# Side-chain replacements in a nanobody against RuvA

The target is the Holliday junction branch migration complex subunit RuvA, from the Bacteroidota/Chlorobiota group.

Target sequence: MIAYLTGKILEKKPTEVVVETNSVGFSIFMSMKTFEKLPPVGEIISLHTELIVREDSLTLYGFFTKSEKEMFILLTSVNGIGPKSAVTILSSIDSNELIEIISTSNSSLLQKFPGIGKKTAERIILELRDKVLKDSILELSIEGKIKTFNKNEAIEALVILGYNRVSSEKIISQILTQNSEMSTEDIIKIALSKLMK

Starting nanobody (numbered sequentially, like the target): EVQLVESGGGLVQAGGSLRLSCAASGSIDSILFMGWYRQAPGKQRVVVASISSFGLTRYSNSVKGRFTISRDNAKNTVYLQMNSLKPEDTAVYYCWLRESLYTDYWGQGTQVTVSS

The two are predicted to dock like this:
């Protein structure tokens, strides 16, 4: 099993990178978030990796953090979620944000991601909630709002109104950097004022 | 490797307050949760409070409304404000950090003693 890989980037294509280690080139697939963090061709990188073995294929997936790799493995363990679907999910949301959604059992928010219907979202929560939390944490009462959900709700609202997702995410991230404690409605109001200039 | 350094324990009268802090240092890959456990003499270590990487807080029923967990992300520091302390809160309090699903770190613990 190939758990970790350090080498020189030979080629970069969106979500597929060739990394050379000791005259061997490894083709590595990854999330768009991981791909966007890669240095230029010719630079050295280190990635956590997971080798997916099938009867007719060997596919190597790469991650910047242990947490991202672990979430990929957990997602692929859920019936109905394969490696490509798992990478698509991790391209749309940070692994720590996904842990928050699962830990709060927010099925409706999960359903907003590509390839996740109601049944799959409920299965993700059922199978993974205990694995992302320790048993002792499961005994605790939840208090407070999750800023991540307010951010994602605001982005989706702007997209529903017809604004570009990338532009919407950028504006909302800027707003939250300046004012970290805001309701979804307040975030949307400010974002619309900036987008309608 | 991650090191957790706790401070703020001590002796306090019932009804009083203490604030614990815990700073995480070292090579931190990710922080999923930080929190506090406590162990009373002769009992098992139990969870008191946790805070997620995005600020979601959780409390045991025995401390809810009296204790407040918070964090300073820039300093990788978690705090436990303990108000309205009772003799049953007497324990060694351990800082806890979950870096990943299979990686937890523990502080050495700080003694909290609540006298009547």

Every structure and effect described here comes from computer prediction, and none is measured.

## 1. Tyr59Leu

Is the nanobody predicted to be a worse binder after Tyr59Leu than its parent, the best design so far?

Result: Yes, it binds worse in the model. Tyr59, in CDR2, packs against target Glu143 and makes a backbone hydrogen bond with target Ser141. Leucine could keep that bond, but no reliable pose emerges to explain the loss.

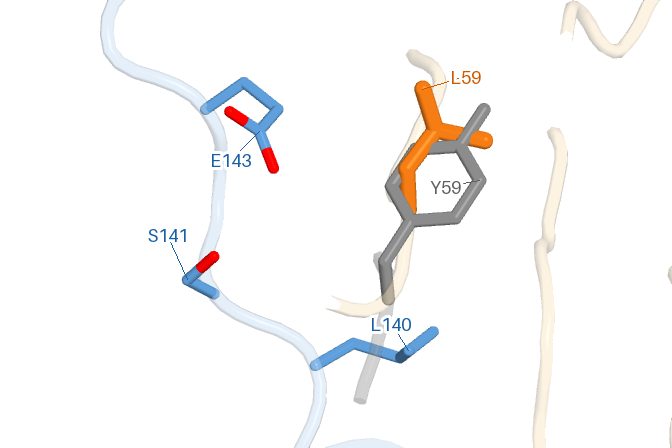
Tyr59Leu beside target Ser141 and Glu143, with the old side chain gray, the new one orange and target residues blue. In every panel, a dashed line is a polar contact in that particular model; only those that persist from model to model count as bonds in the text.

## 2. Tyr59Pro

If Tyr59Pro were the only difference from the parent, would predicted binding remain the same?

Result: No, it would fall sharply. Proline lacks an amide hydrogen and restricts the backbone, which may disrupt pairing with target Ser141. The variant's position is uncertain.

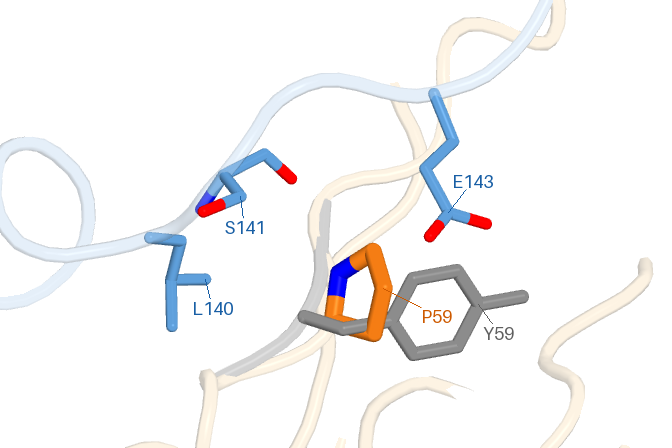
Tyr59Pro with target Leu140, Ser141 and Glu143.

## 3. Leu32Phe, Ser50Glu, Leu101Ala

Is the variant with Leu32Phe, Ser50Glu and Leu101Ala expected to bind more tightly than the parent?

Result: No, much less tightly. In the parent, Leu32 (CDR1) touches target Asn96 and Ile99, Ser50 (CDR2) grazes target Ile137 and Leu140, and Leu101 (CDR3) rests on target Glu70, Leu74 and Val132. Added bulk, a charge beside greasy residues or lost packing could each hurt; the variant has no dependable pose.

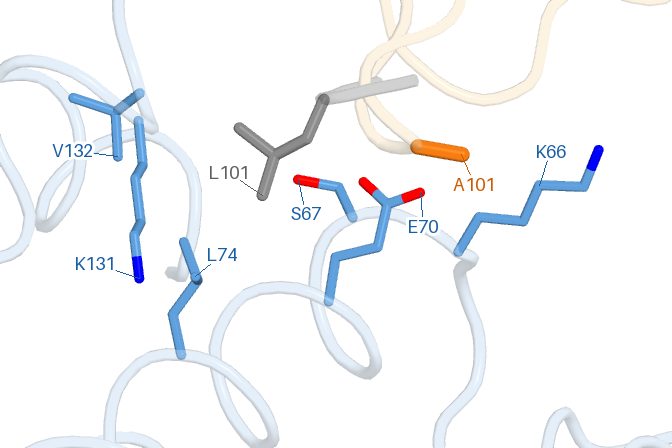
Leu101Ala with target Glu70, Leu74 and Val132.

## 4. Ser52His

Does Ser52His make a worse predicted binder than the parent?

Result: Yes, far worse. Ser52 in CDR2 hydrogen-bonds to target Glu100. A histidine ring may be too large for this short link, though the model cannot place the variant reliably.

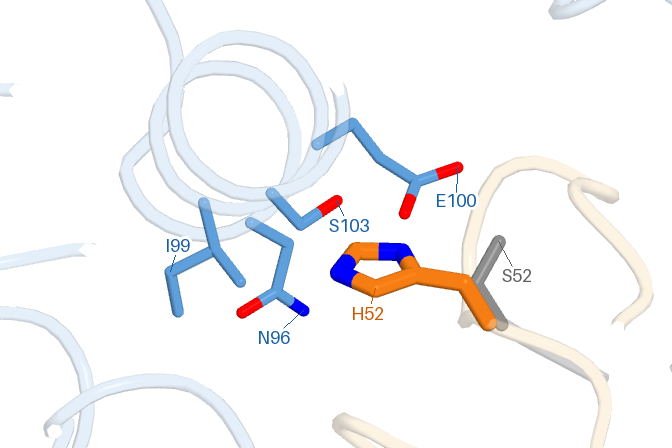
Ser52His near target Ile99, Glu100 and Ser103.

## 5. Ser50Trp

With Ser50Trp alone, would computed binding stay the same?

Result: No, it would drop steeply. Ser50 only brushes target Ile137 and Leu140, yet the space may be too narrow for tryptophan. No trustworthy pose is available to confirm crowding.

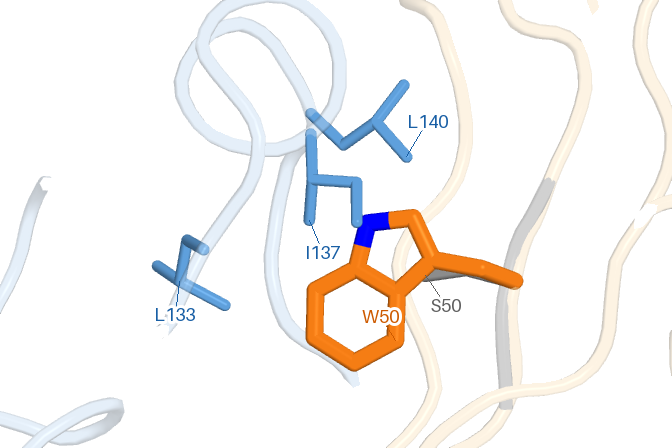
Ser50Trp with target Leu133, Ile137 and Leu140.

## 6. Ser30Asn, Arg58Phe, Arg98Phe

Do Ser30Asn, Arg58Phe and Arg98Phe together give tighter predicted binding than the parent's?

Result: No, far weaker binding. Ser30 (CDR1) hydrogen-bonds to target Asn96, and Arg98 (CDR3) lies against target Lys134. Arg58 (CDR2) bonds to target Ser103 and packs along target residues 140–142. The new contacts are unresolved, and no single replacement can be blamed.

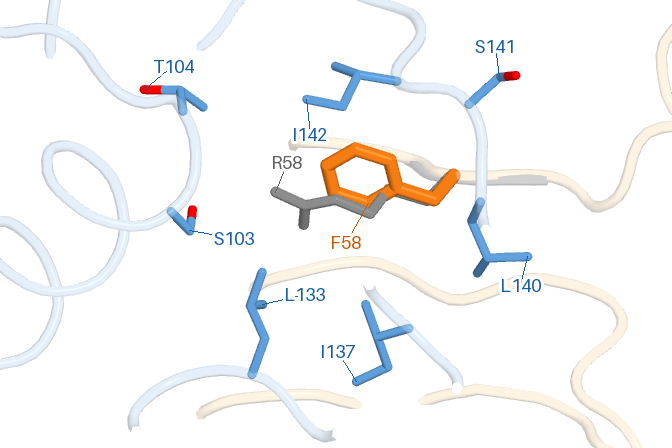
Arg58Phe with target Ser103, Leu140 and Ile142.

## 7. Asp29Gly

Is the nanobody a worse binder in the model after Asp29Gly?

Result: Yes, much worse. Asp29 in CDR1 touches target Thr65 and Lys66 and hydrogen-bonds to the latter's backbone. Glycine removes the side chain and may loosen the loop; no clear binding mode remains.

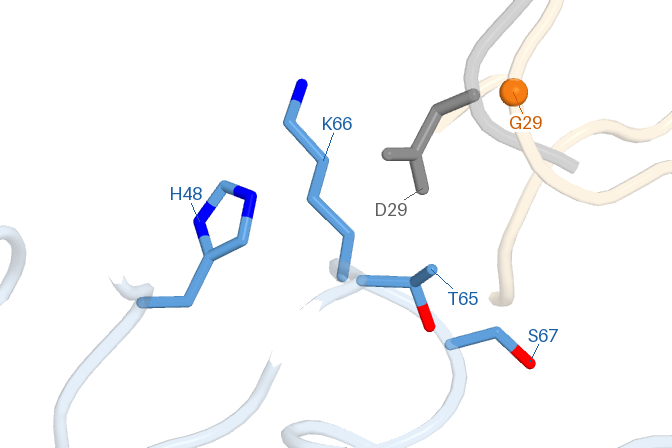
Asp29Gly beside target Thr65 and Lys66.

## 8. Ser100Arg

If only Ser100Arg were introduced, would predicted binding hold steady?

Result: No, it would decrease greatly. Ser100 in CDR3 hydrogen-bonds to target Glu70. Arginine complements that charge but may be too long to fit, a tentative reading since the variant's placement is unreliable.

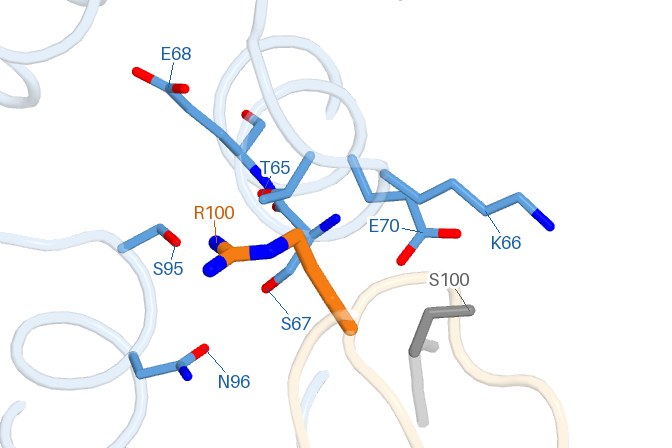
Ser100Arg near target Lys66, Glu70 and Asn96.

## 9. Arg58Tyr

Is the Arg58Tyr variant predicted to bind more tightly than the parent?

Result: No, far less tightly. Tyrosine may fail to reproduce Arg58's bond to target Ser103 and its fit along target Leu140, Ser141 and Ile142. Without a credible pose, the cause stays open.

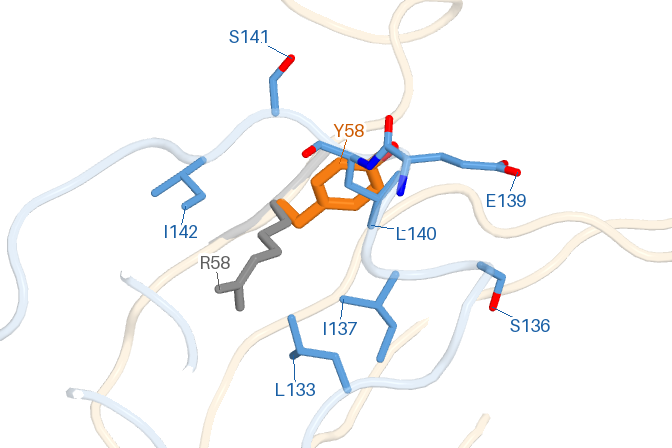
Arg58Tyr with target Leu140, Ser141 and Ile142.

## 10. Ser30Thr, Leu32Pro, Leu101Arg

Is predicted binding worse after Ser30Thr, Leu32Pro and Leu101Arg?

Result: Yes, by a wide margin. Threonine retains a hydroxyl for target Asn96, but proline may bend CDR1 near target Ile99, and arginine brings charge to the nonpolar target Leu74 and Val132. The pose is uncertain and the effects are inseparable.

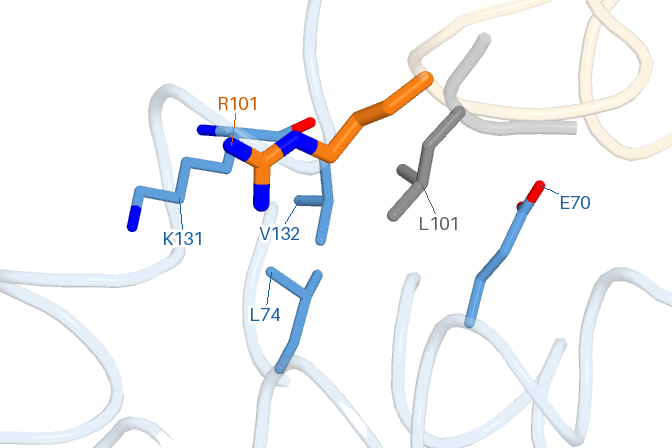
Leu101Arg with target Glu70, Leu74 and Val132.

## 11. Tyr59Asp

If Tyr59Asp were the only difference from the parent, would modelled binding remain the same?

Result: No, it would increase, and this variant becomes the parent. The pose shifts: position 59 now pairs its backbone with target Glu139 in place of Ser141, and packs on Ser141 in place of Glu143.

Binder Phe33 gains target Ile99, and binder Val47 gains target Asp135 and Leu138. Binder Asp29 loses target Thr65 and its bond to Lys66, while binder Tyr37 loses its bond to target Ser136. The benefit probably comes from this new alignment, since aspartate forms no salt bridge.

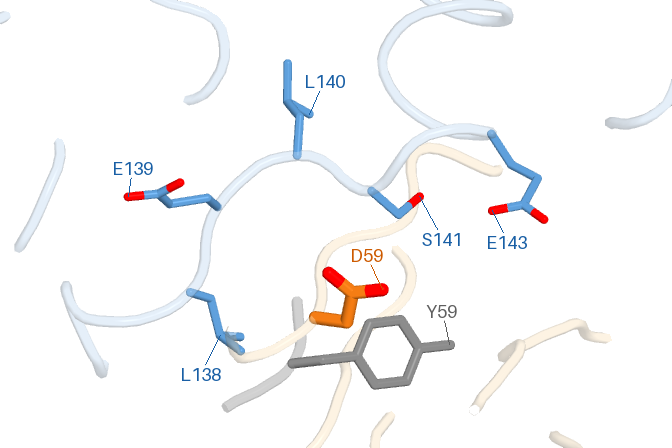
Tyr59Asp with target Glu139, Ser141 and Glu143.

## 12. Leu32Ile, Leu56Thr, Arg58Phe

Is the variant with Leu32Ile, Leu56Thr and Arg58Phe expected to bind more tightly than the parent?

Result: Yes, more tightly, and all three carry forward. Ile32 keeps target Ile99 but leaves Asn96. In CDR2, Thr56 trades leucine's packing on target Glu100, Leu140 and Gly144 for a hydrogen bond to Glu100 and contact with Thr104.

Phe58 gives up arginine's bonds to target Ser103 but still packs on target Leu133, Leu138, Glu139 and Leu140. A neutral ring plausibly suits this largely greasy patch and avoids repelling target Arg129. Elsewhere, binder Arg98 gains a bond to target Val132's backbone, while binder residues 54, 55 and 57 each lose a contact. The credit belongs to the set: Arg58Phe also appears in step 6, with different companions and another parent.

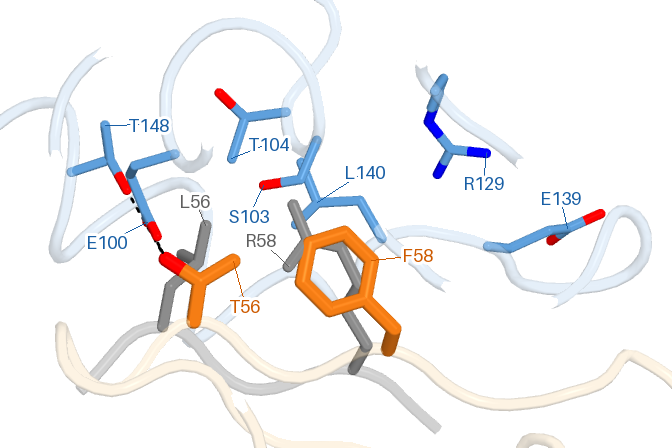
Arg58Phe and Leu56Thr with target Glu100, Ser103, Arg129 and Leu140.

## 13. Phe54Leu

Does Phe54Leu leave a worse predicted binder than the parent?

Result: Yes, far worse. Phe54 in CDR2 lies against target Glu97 and Glu100. Leucine is also hydrophobic, so the ring's broad, flat shape may be what matters. The variant finds no convincing pose.

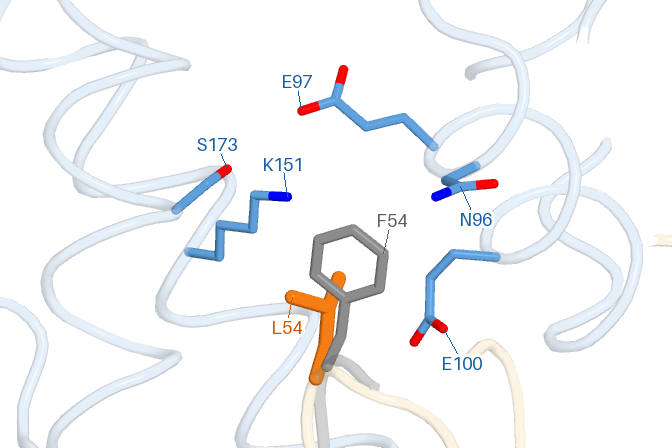
Phe54Leu beside target Glu97 and Glu100.

## 14. Thr56Asp

Would computed binding be unchanged by Thr56Asp alone?

Result: No, it would weaken greatly. Thr56 hydrogen-bonds to target Glu100 and touches target Thr104. Aspartate cannot normally donate that bond and probably repels the glutamate, although its contacts cannot be modelled with confidence.

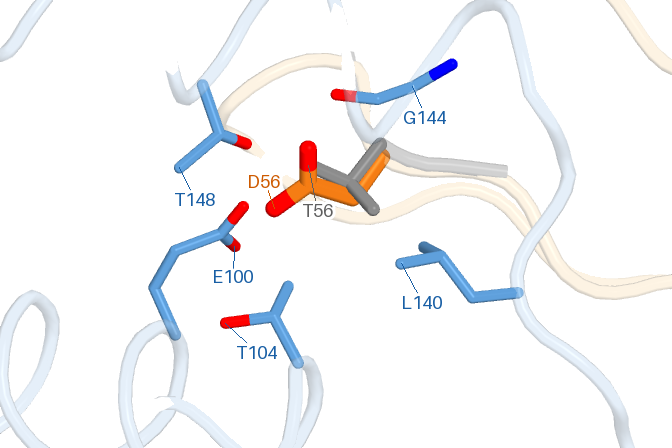
Thr56Asp with target Glu100 and Thr104.

## 15. Thr57Pro

Does the Thr57Pro variant bind more tightly than the parent in the model?

Result: Yes, more tightly, making it the new parent. This CDR2 position loses its side-chain hydrogen bond to target Ser141 but keeps both backbone bonds to it. Proline adds packing on target Ser141, Glu143 and Gly144, and may stiffen the backbone in a useful shape. Binder Tyr37 also gains contact with target Lys134 and a bond to target Asp135, while binder Asp59 packs on target Ser141.

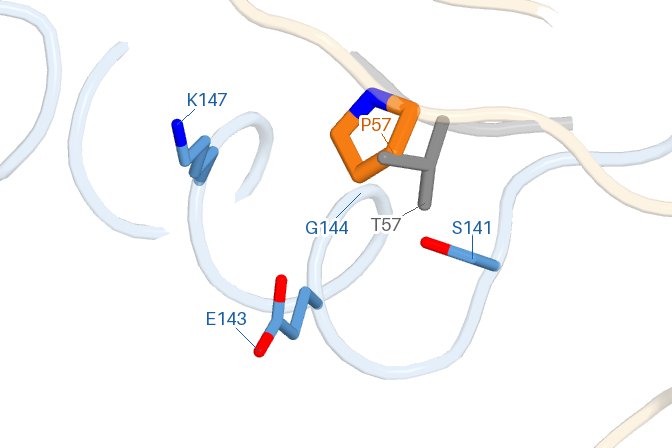
Thr57Pro with target Ser141, Glu143 and Gly144.

## 16. Phe54Gln

Is the nanobody expected to be a worse binder after Phe54Gln?

Result: Yes, much worse. Phe54 now spans target Asn96, Glu97, Glu100, Ser173 and Thr177, whereas glutamine retains only Glu100. Binder Thr56 gains target Thr104, but binder Tyr37 and Ser60 lose target Lys134 and Ile137, respectively. Together with step 13, this suggests that these polar neighbors favor a broad ring.

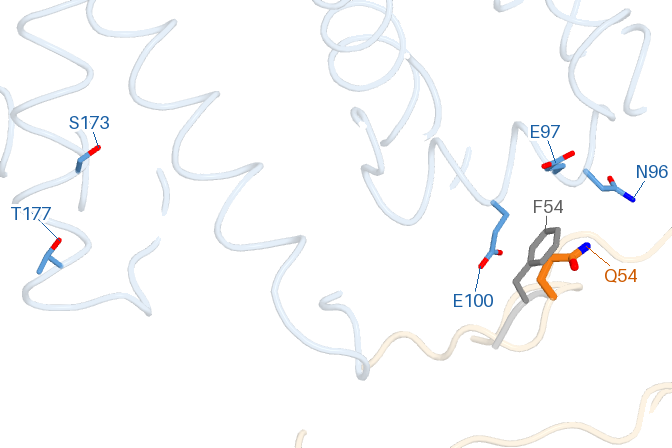
Phe54Gln among target Asn96, Glu97, Glu100, Ser173 and Thr177.

## 17. Ile32Leu, Ser100Asn, Leu101His

If Ile32Leu, Ser100Asn and Leu101His were the only differences from the parent, would predicted binding remain the same?

Result: No, it would fall a long way. Position 32, against target Ile99, regains its original residue. Asparagine may upset Ser100's bond to target Glu70, and polar histidine may poorly replace Leu101 against target Met71, Leu74, Ile99 and Val132. With no reliable pose, the cause remains unassigned.

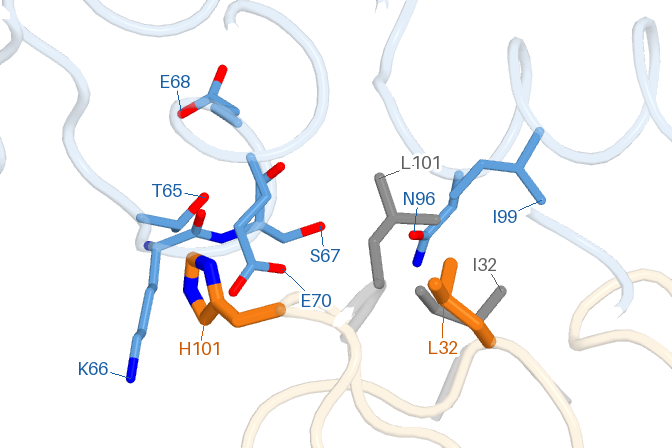
Leu101His and Ile32Leu near target Glu70, Asn96 and Ile99.

## What this target wants from a binder

The best design comes from step 15 and carries Leu32Ile, Leu56Thr, Thr57Pro, Arg58Phe and Tyr59Asp. It has a confidently modelled interface and is predicted to bind far better than the start.

Final sequence: EVQLVESGGGLVQAGGSLRLSCAASGSIDSIIFMGWYRQAPGKQRVVVASISSFGTPFDSNSVKGRFTISRDNAKNTVYLQMNSLKPEDTAVYYCWLRESLYTDYWGQGTQVTVSS

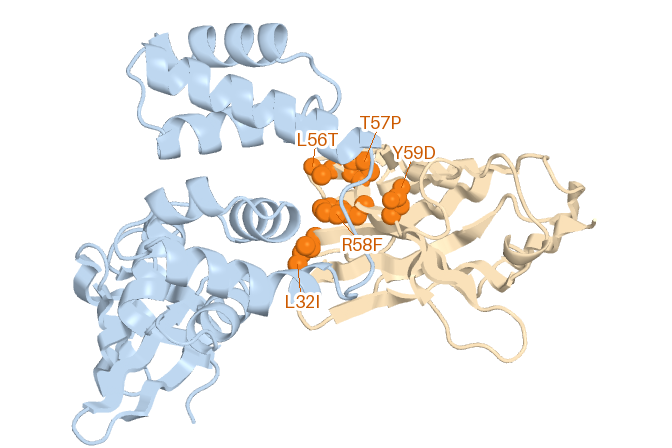
The final complex, with the target pale blue, the binder pale orange and side chains that differ from the start as orange spheres.

The predictions favor a CDR2 whose backbone pairs with target Glu139 and Ser141, through binder Asp59 and Pro57. Around it, they favor small hydroxyl side chains at binder positions 52 and 56 for target Glu100, and an aromatic ring at 54. Phe58 against the target's leucines and Ile32 against target Ile99 also fit, though their support comes only from a combined step.

In CDR3, the favored design keeps Ser100 bonded to target Glu70 and Leu101 in the neighboring hydrophobic patch, although position 101 is never varied alone. Binder Asp104, left untested, forms a salt bridge with target Lys134.

The predictions argue against bulky residues at binder positions 50, 52 and 100, negative charge at 56, and leucine or glutamine at 54. On the starting design, they also disfavor glycine at 29, tyrosine at 58, and leucine or proline at 59.